# Reading a Helical Minibinder Against a ParB/Sulfiredoxin-Domain Protein

The surface to be covered is mostly greasy and finely textured: small and medium nonpolar side chains on the target's helices, a flexible chain start beside them, and charged residues around the rim. It belongs to a ParB/Sulfiredoxin domain-containing protein from unclassified Rathayibacter. The binder is a 70-residue minibinder made of three helices.

Nothing here has been measured in a laboratory: the structures are computed, and each change is judged by how a structure prediction model rates the interface.

Target sequence: MVALSDIDDSDSRIVGGQDFGKGYSPQDLEWALNAFVDVVVPTVAAGGTIDDLRARDAAEGRMGTRSYSDTYSGFLDGDAIKLDGVSGSFEVKNGYHRIWVARRMGLDSIPARVNDGG

Starting binder sequence: SEREERYRRLELIALLVLRYLRNHPGAEEFRREYKSIVREYRRRGYATEEELARLERLLARAQAAVRRAQ

In the starting model, binder helix 1 does most of the work. Its L12, L16, V17 and Y20 lie against the target's L76, F36, P42 and A45, while E5 and R9 form salt bridges with the target's R113 and D77. Helix 3 adds Q63, V66 and R67 around the target's A45, A46 and G47. Helix 2 contributes R42, which is paired with the target's D116. Each heading below names a change, so pause there and guess before reading on.

## 1. S36→A

Trial 1 puts S36→A into the binder, and predicted affinity for the target holds at about the same level. The running best stays as it was. S36 sits on helix 2 and has no steady contact with the target, and neither does A36. Swapping a small polar side chain for a small nonpolar one changes little here, presumably because the position lies outside the interface.

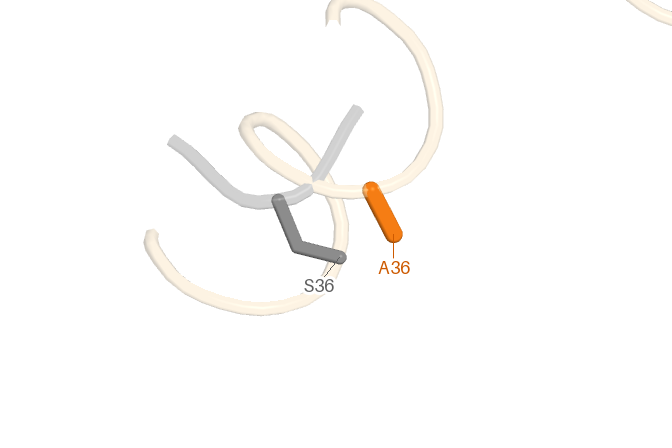
S36→A on binder helix 2, with the old side chain in gray and the new one in orange; target residues would be blue, but none is close enough to be drawn. Only one of the repeated predictions is pictured each time, with dashes for its possible hydrogen bonds; the text counts only contacts that most of the models share.

## 2. Q63→R

Trial 2, Q63→R, yields a binder that is predicted to grip the target far less firmly than the running best, so the change is dropped. Q63, on helix 3, hydrogen-bonds through its side chain to the backbone of the target's V44 and rests against A46 and G47. With R63 the model finds no placement it trusts, so the new contacts can't be read. A likely reason is that a longer, charged side chain suits this snug, mostly nonpolar spot poorly.

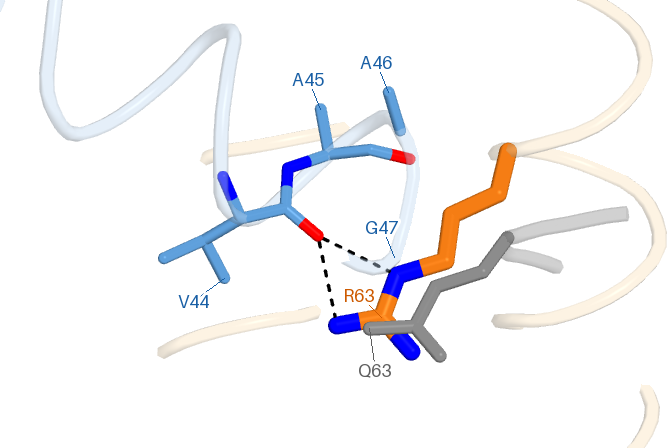
Q63→R on binder helix 3, beside the target's V44, A45, A46 and G47.

## 3. R19→L

The predicted consequence of R19→L in trial 3 is strongly weakened binding, and the running best keeps its arginine. R19 is on helix 1, where it only grazes the target's M1 and S109. The model offers no dependable pose for L19. So slight a contact doesn't explain so large a drop. Losing a polar, charged side chain at the edge of the interface may matter, but that is only an inference.

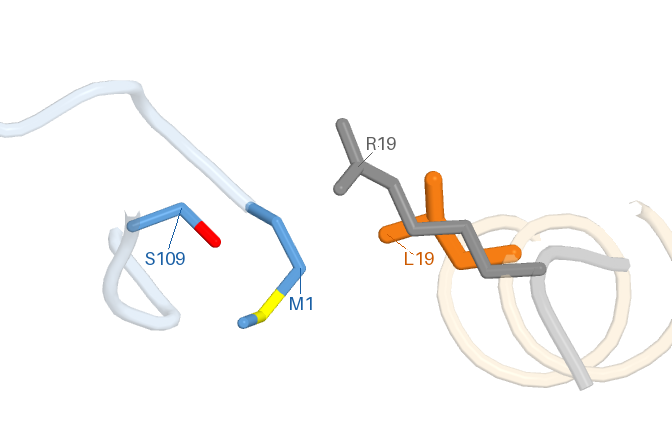
R19→L on binder helix 1, near the target's M1 and S109, with the variant laid onto the earlier design's pose.

## 4. Q70→V

Trial 4 tests Q70→V and its consequence for complex formation with the target: a predicted loss, plain but not among the largest. The change is set aside. Q70 is the binder's last residue, in a loop after helix 3, and makes only a glancing contact with the target's A46. The variant has no reliable pose, and the contacts leave the result unexplained.

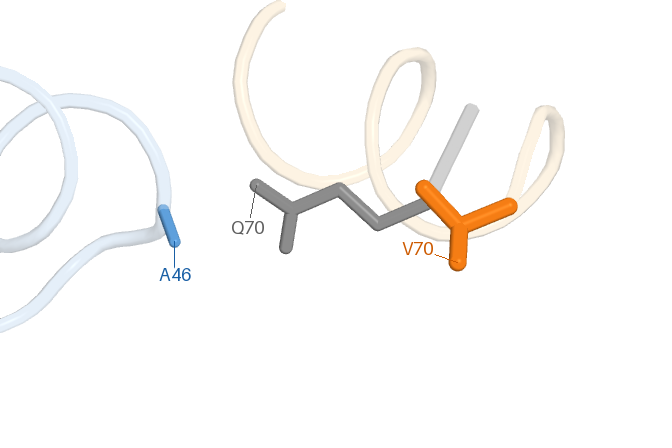
Q70→V at the end of the binder, near the target's A46, with the variant laid onto the earlier design's pose.

## 5. R67→W

When you put R67→W into the binder in trial 5, predicted affinity for the target falls steeply. The running best retains R67. This helix 3 arginine hydrogen-bonds through its side chain to the backbone of the target's A46 and also lies against that residue. The model can't place W67 with confidence. Tryptophan is bulky and lacks arginine's charge and its capacity for several hydrogen bonds, which probably makes it a poor stand-in.

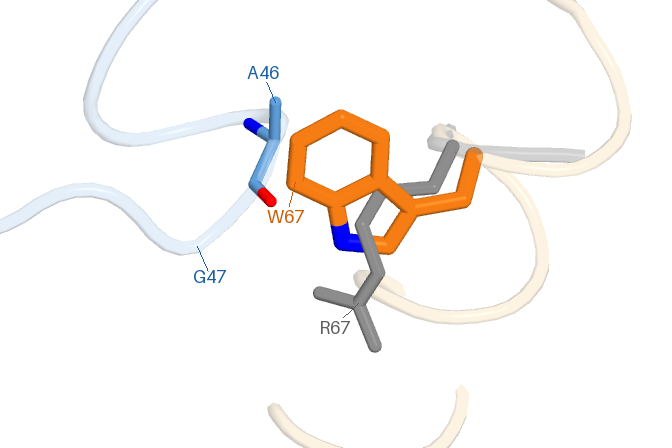
R67→W on binder helix 3, beside the target's A46 and G47, with the variant laid onto the earlier design's pose.

## 6. R9→V

Trial 6, R9→V, yields a binder predicted to hold the target less firmly than the running best, and the change isn't kept. On helix 1, R9 forms a salt bridge with the target's D77. Valine has no charge to offer that aspartate, which is the likely cost. The variant's own pose is too uncertain to show what V9 does instead.

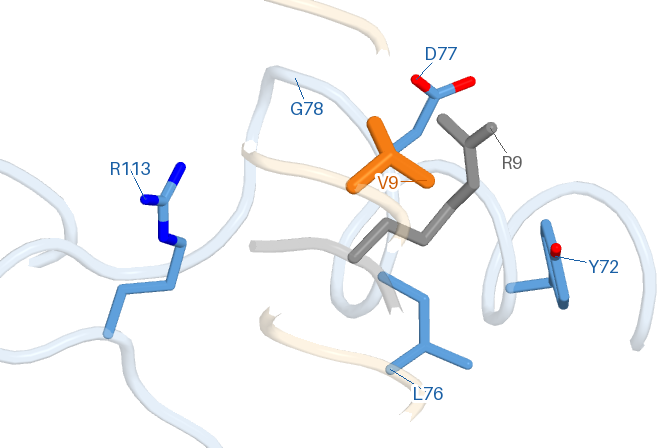
R9→V on binder helix 1, with the target's Y72, L76, D77, G78 and R113.

## 7. V66→A

For V66→A in trial 7, the predicted consequence is weakened binding, so the running best is unchanged. V66 sits on helix 3 against the target's A45 and A46, two small nonpolar residues. Alanine is nonpolar too, but smaller, and it probably fills less of the space between the chains. That remains an inference, because the model gives no confident position for A66.

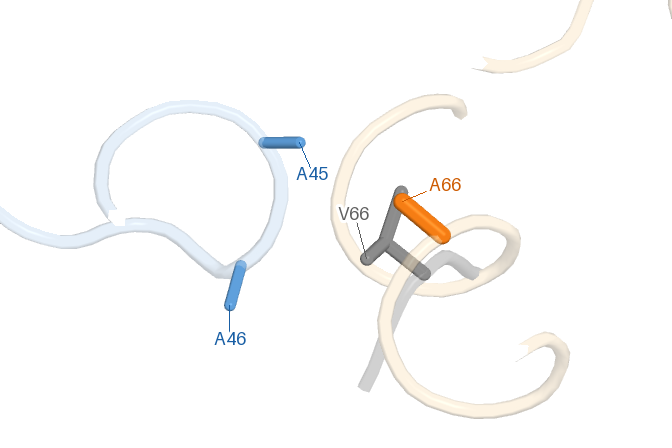
V66→A on binder helix 3, facing the target's A45 and A46.

## 8. Y20→R

Trial 8 examines Y20→R and its consequence for complex formation with the target: a large predicted loss. Y20 stays in the running best. From helix 1, its aromatic ring lies against the target's P42 and A45. Arginine replaces that ring with a flexible, charged chain, an unpromising partner for a nonpolar surface. No trustworthy pose emerges for R20, so its actual contacts are unknown.

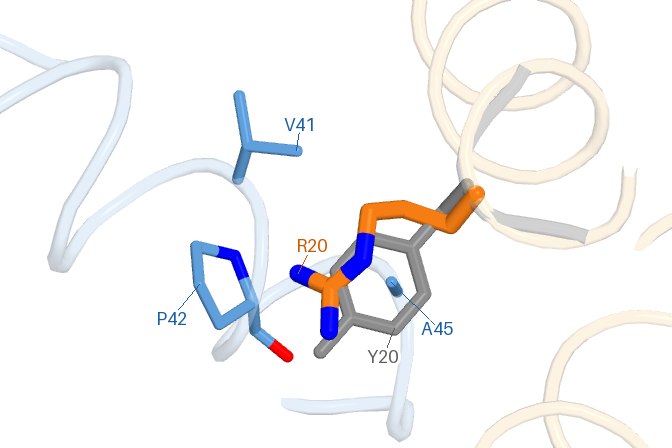
Y20→R on binder helix 1, by the target's V41, P42 and A45, with the variant laid onto the earlier design's pose.

## 9. Q63→S

When you put Q63→S into the binder in trial 9, predicted affinity for the target drops severely, and the change goes no further. This is the helix 3 position already tried as arginine. In the running best, Q63 reaches the backbone of the target's V44 and touches A46 and G47. Serine is polar and can hydrogen-bond, but it is much shorter and probably can't span the same distance. The model doesn't settle on a pose for S63.

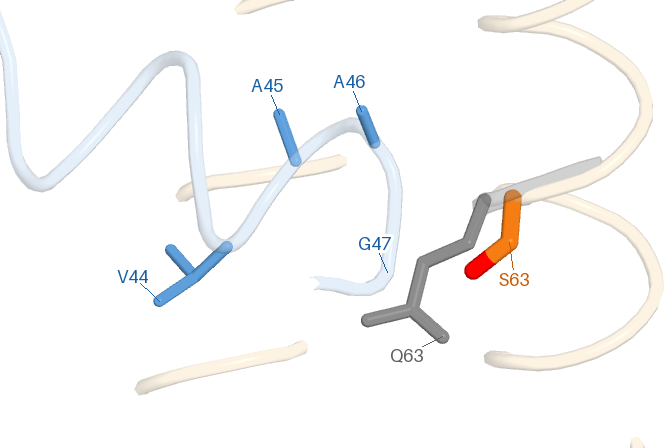
Q63→S on binder helix 3, beside the target's V44, A45, A46 and G47, with the variant laid onto the earlier design's pose.

## 10. R42→G

Trial 10, R42→G, yields a binder that is expected to grip the target far less firmly than the running best, which therefore keeps R42. This residue, on helix 2, forms a salt bridge with the target's D116. Glycine has no side chain with which to replace it, and the lost charge pairing is a plausible cause. The variant's placement is too uncertain to confirm this.

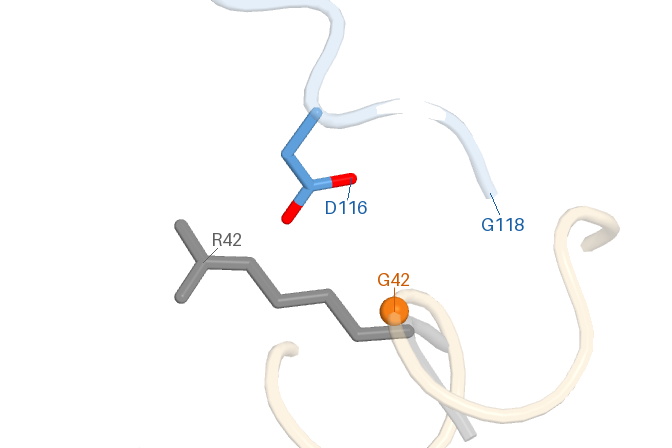
R42→G on binder helix 2, near the target's D116 and G118, with the variant laid onto the earlier design's pose.

## 11. L15→Y

The predicted consequence of L15→Y in trial 11 is essentially preserved binding, and the running best stays the same. L15, on helix 1, just brushes the target's M1, whereas Y15 lies firmly against it. Elsewhere, binder R8 is no longer close to the similarly charged R113 of the target. Both shifts look favorable, yet the prediction hardly moves, and the contacts don't say why.

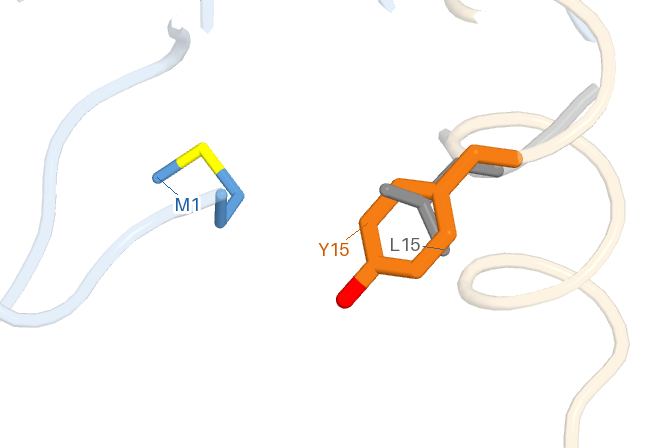
L15→Y on binder helix 1, next to the target's M1.

## 12. Y20→P

Trial 12 looks at Y20→P and its consequence for complex formation with the target: a large predicted loss. The running best keeps Y20 and its contacts with the target's P42 and A45. Proline is nonpolar, as arginine was not, but it too lacks the broad aromatic ring, which may be what this position needs. The model gives P20 no dependable pose.

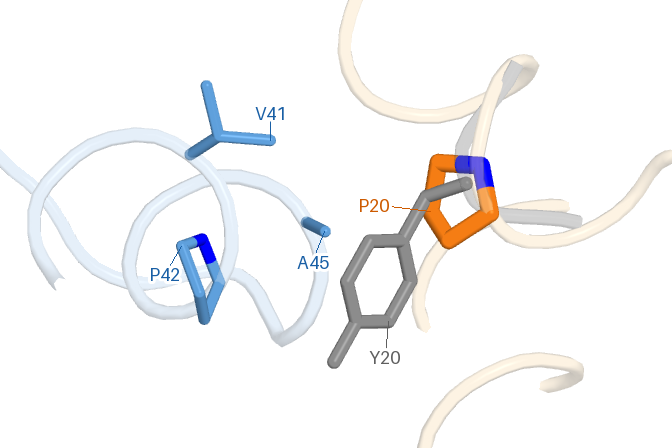
Y20→P on binder helix 1, by the target's V41, P42 and A45, with the variant laid onto the earlier design's pose.

## 13. L12→P

When you put L12→P into the binder in trial 13, predicted affinity for the target rises, and P12 is carried forward in a new running best. On helix 1, L12 lies against the target's L76, while P12 lies against R113 instead. Binder L16 gains contacts with the target's V44 and A45. In exchange, E5 loses its salt bridge with R113 and V17 its contact with A45. The gain may come from this better seating of L16, though proline often disturbs helices and the contacts alone wouldn't have foretold it.

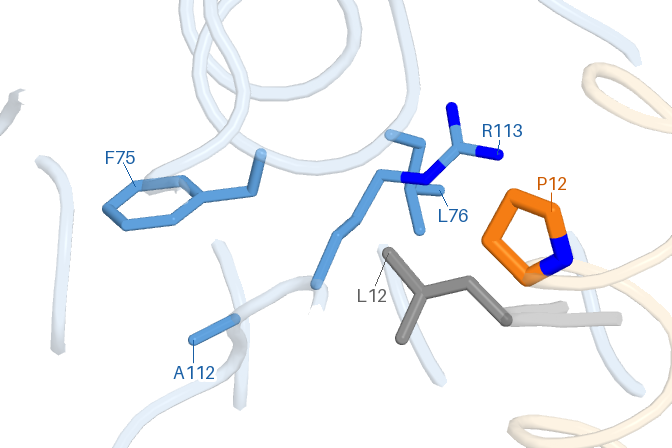
L12→P on binder helix 1, with the target's F75, L76, A112 and R113.

## 14. Y20→Q

Trial 14, Y20→Q, yields a binder predicted to grip the target far less firmly than the running best, so the change is discarded. In the P12 design, Y20 touches the target's V41, P42 and A45. Here the variant can be read: Q20 keeps A45 but loses V41 and P42. Glutamine is polar and has no ring, so it probably covers this nonpolar patch poorly.

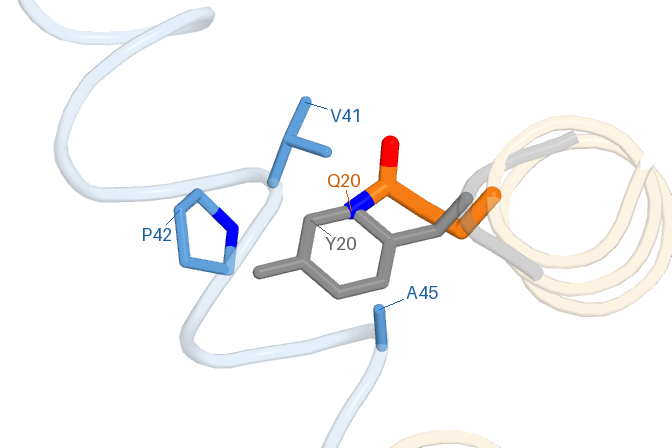
Y20→Q on binder helix 1, with the target's V41, P42 and A45.

## 15. Q63→F

The predicted consequence of Q63→F in trial 15 is severely weakened binding, and Q63 remains in the running best. It still hydrogen-bonds to the backbone of the target's V44, and it now lies against A45, A46 and G47. Phenylalanine is large and nonpolar, and its side chain can't make that hydrogen bond, a likely reason for the fall. F63 has no pose the model trusts.

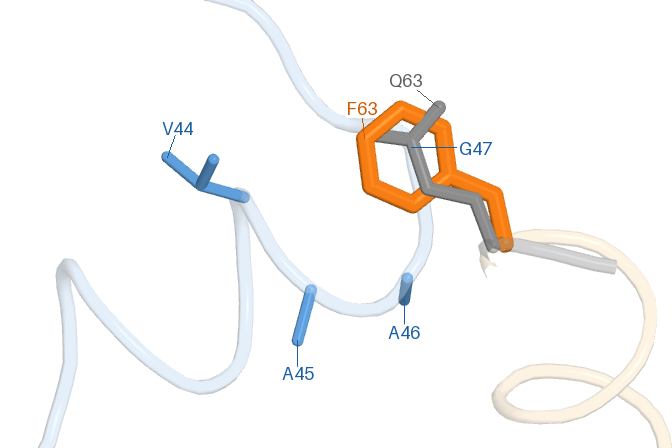
Q63→F on binder helix 3, beside the target's V44, A45, A46 and G47, with the variant laid onto the earlier design's pose.

## 16. P12→G

Trial 16 takes up P12→G and its consequence for complex formation with the target: a predicted loss, so P12 stays. On helix 1, P12 lies against the target's R113, while G12 makes no steady contact. Binder L16 also loses the target's V44 and A45. R19 gains a hydrogen bond to the backbone of M1, but this evidently doesn't compensate. Glycine's missing side chain is the simplest explanation.

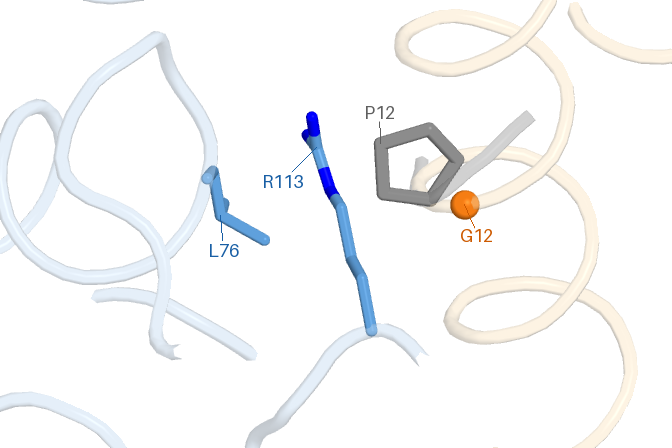
P12→G on binder helix 1, near the target's L76 and R113.

## 17. L15→E

When you put L15→E into the binder in trial 17, predicted affinity for the target rises, and E15 joins P12 in the running best. L15 has no steady contact in this design, and E15 only skims the target's R113. Still, a negative side chain near a positive one should be favorable. That could account for the gain, though so light a contact is thin evidence.

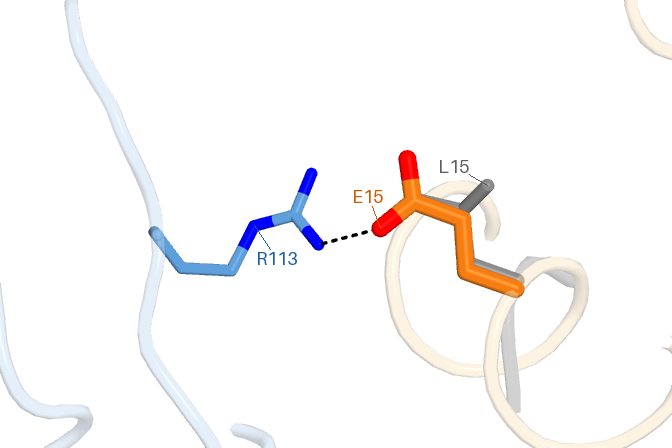
L15→E on binder helix 1, near the target's R113.

## 18. R19→H

Trial 18, R19→H, yields a binder predicted to grip the target more firmly than the running best. H19 is kept alongside P12 and E15. In this design R19 already lies against the target's M1, and H19 does the same. Binder I13 loses its contact with V44, so the contact changes don't explain the improvement. One possibility is that histidine, smaller than arginine but still polar, fits more neatly beside M1.

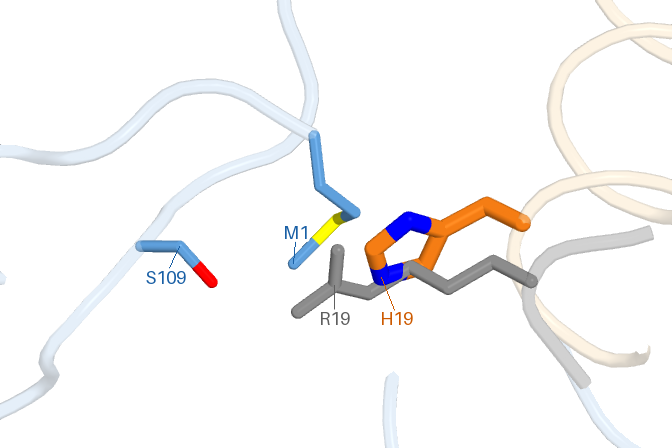
R19→H on binder helix 1, beside the target's M1 and S109.

## 19. V17→I

The predicted consequence of V17→I in trial 19 is severely weakened binding, and the running best keeps V17. Both side chains, on helix 1, touch the target's A45. With I17, however, the whole pose shifts and binder L16 loses its own contact with A45. Isoleucine is only slightly larger than valine, but that extra bulk may be too much for a close-fitting spot.

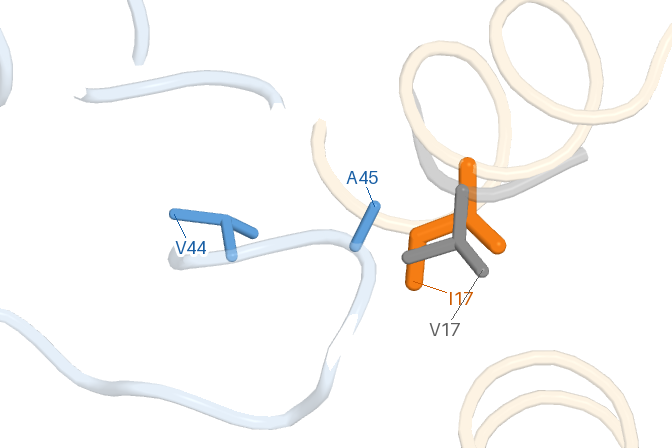
V17→I on binder helix 1, with the target's V44 and A45.

## The design that emerges

The overall best is the starting binder carrying L12→P/L15→E/R19→H, and it is predicted to bind far better than the start.

Final binder sequence: SEREERYRRLEPIAELVLHYLRNHPGAEEFRREYKSIVREYRRRGYATEEELARLERLLARAQAAVRRAQ

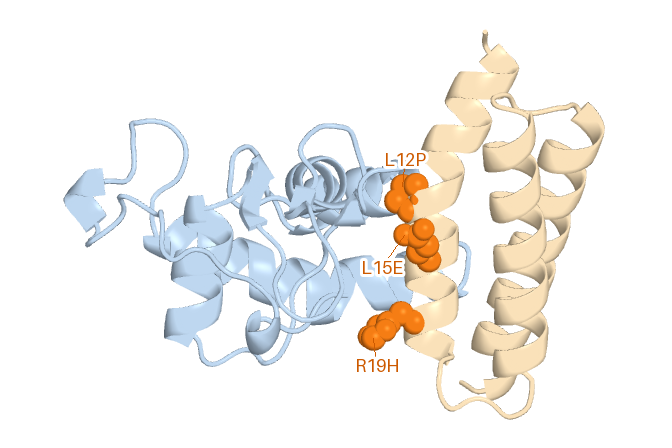
The whole final complex, with the target in pale blue, the binder in pale orange, and the side chains that differ from the start (P12, E15 and H19) as orange spheres.

## What this target wants from a binder

The predictions favor a nonpolar core on helix 1. In the final model, L16 reaches the target's F36, V41, V44, A45 and L76, although L16 itself was never varied. Beside it, V17 seems to need its modest size, since even isoleucine is predicted to cost a great deal. Y20 covers V41, P42 and A45, and arginine, proline and glutamine all fail to replace it in the model, which points to an aromatic side chain.

On helix 3, position 63 favors a side chain that can hydrogen-bond to the backbone of V44 and is neither too short nor too bulky. Glutamine meets that need; arginine, serine and phenylalanine are all predicted to do far worse. V66 is favored over the smaller alanine against A45 and A46, and R67 over tryptophan at A46.

Around the target's R113, negative charge looks welcome: in the final model both E11 and E15 form salt bridges with it. P12 also touches R113 and is favored over both leucine and glycine, but proline inside a helix is a surprise to treat as local to this design, not as a rule. Near M1, histidine is favored at position 19, arginine is workable, and leucine is predicted to be poor.

Avoid giving up R9 or R42 lightly. Removing either was predicted to hurt in the starting design, although their salt bridges with D77 and D116 no longer appear in the final model, so their present role is uncertain. Above all, the predictions favor keeping the close fit around A45 and A46, and looking for gains along the charged and flexible edge.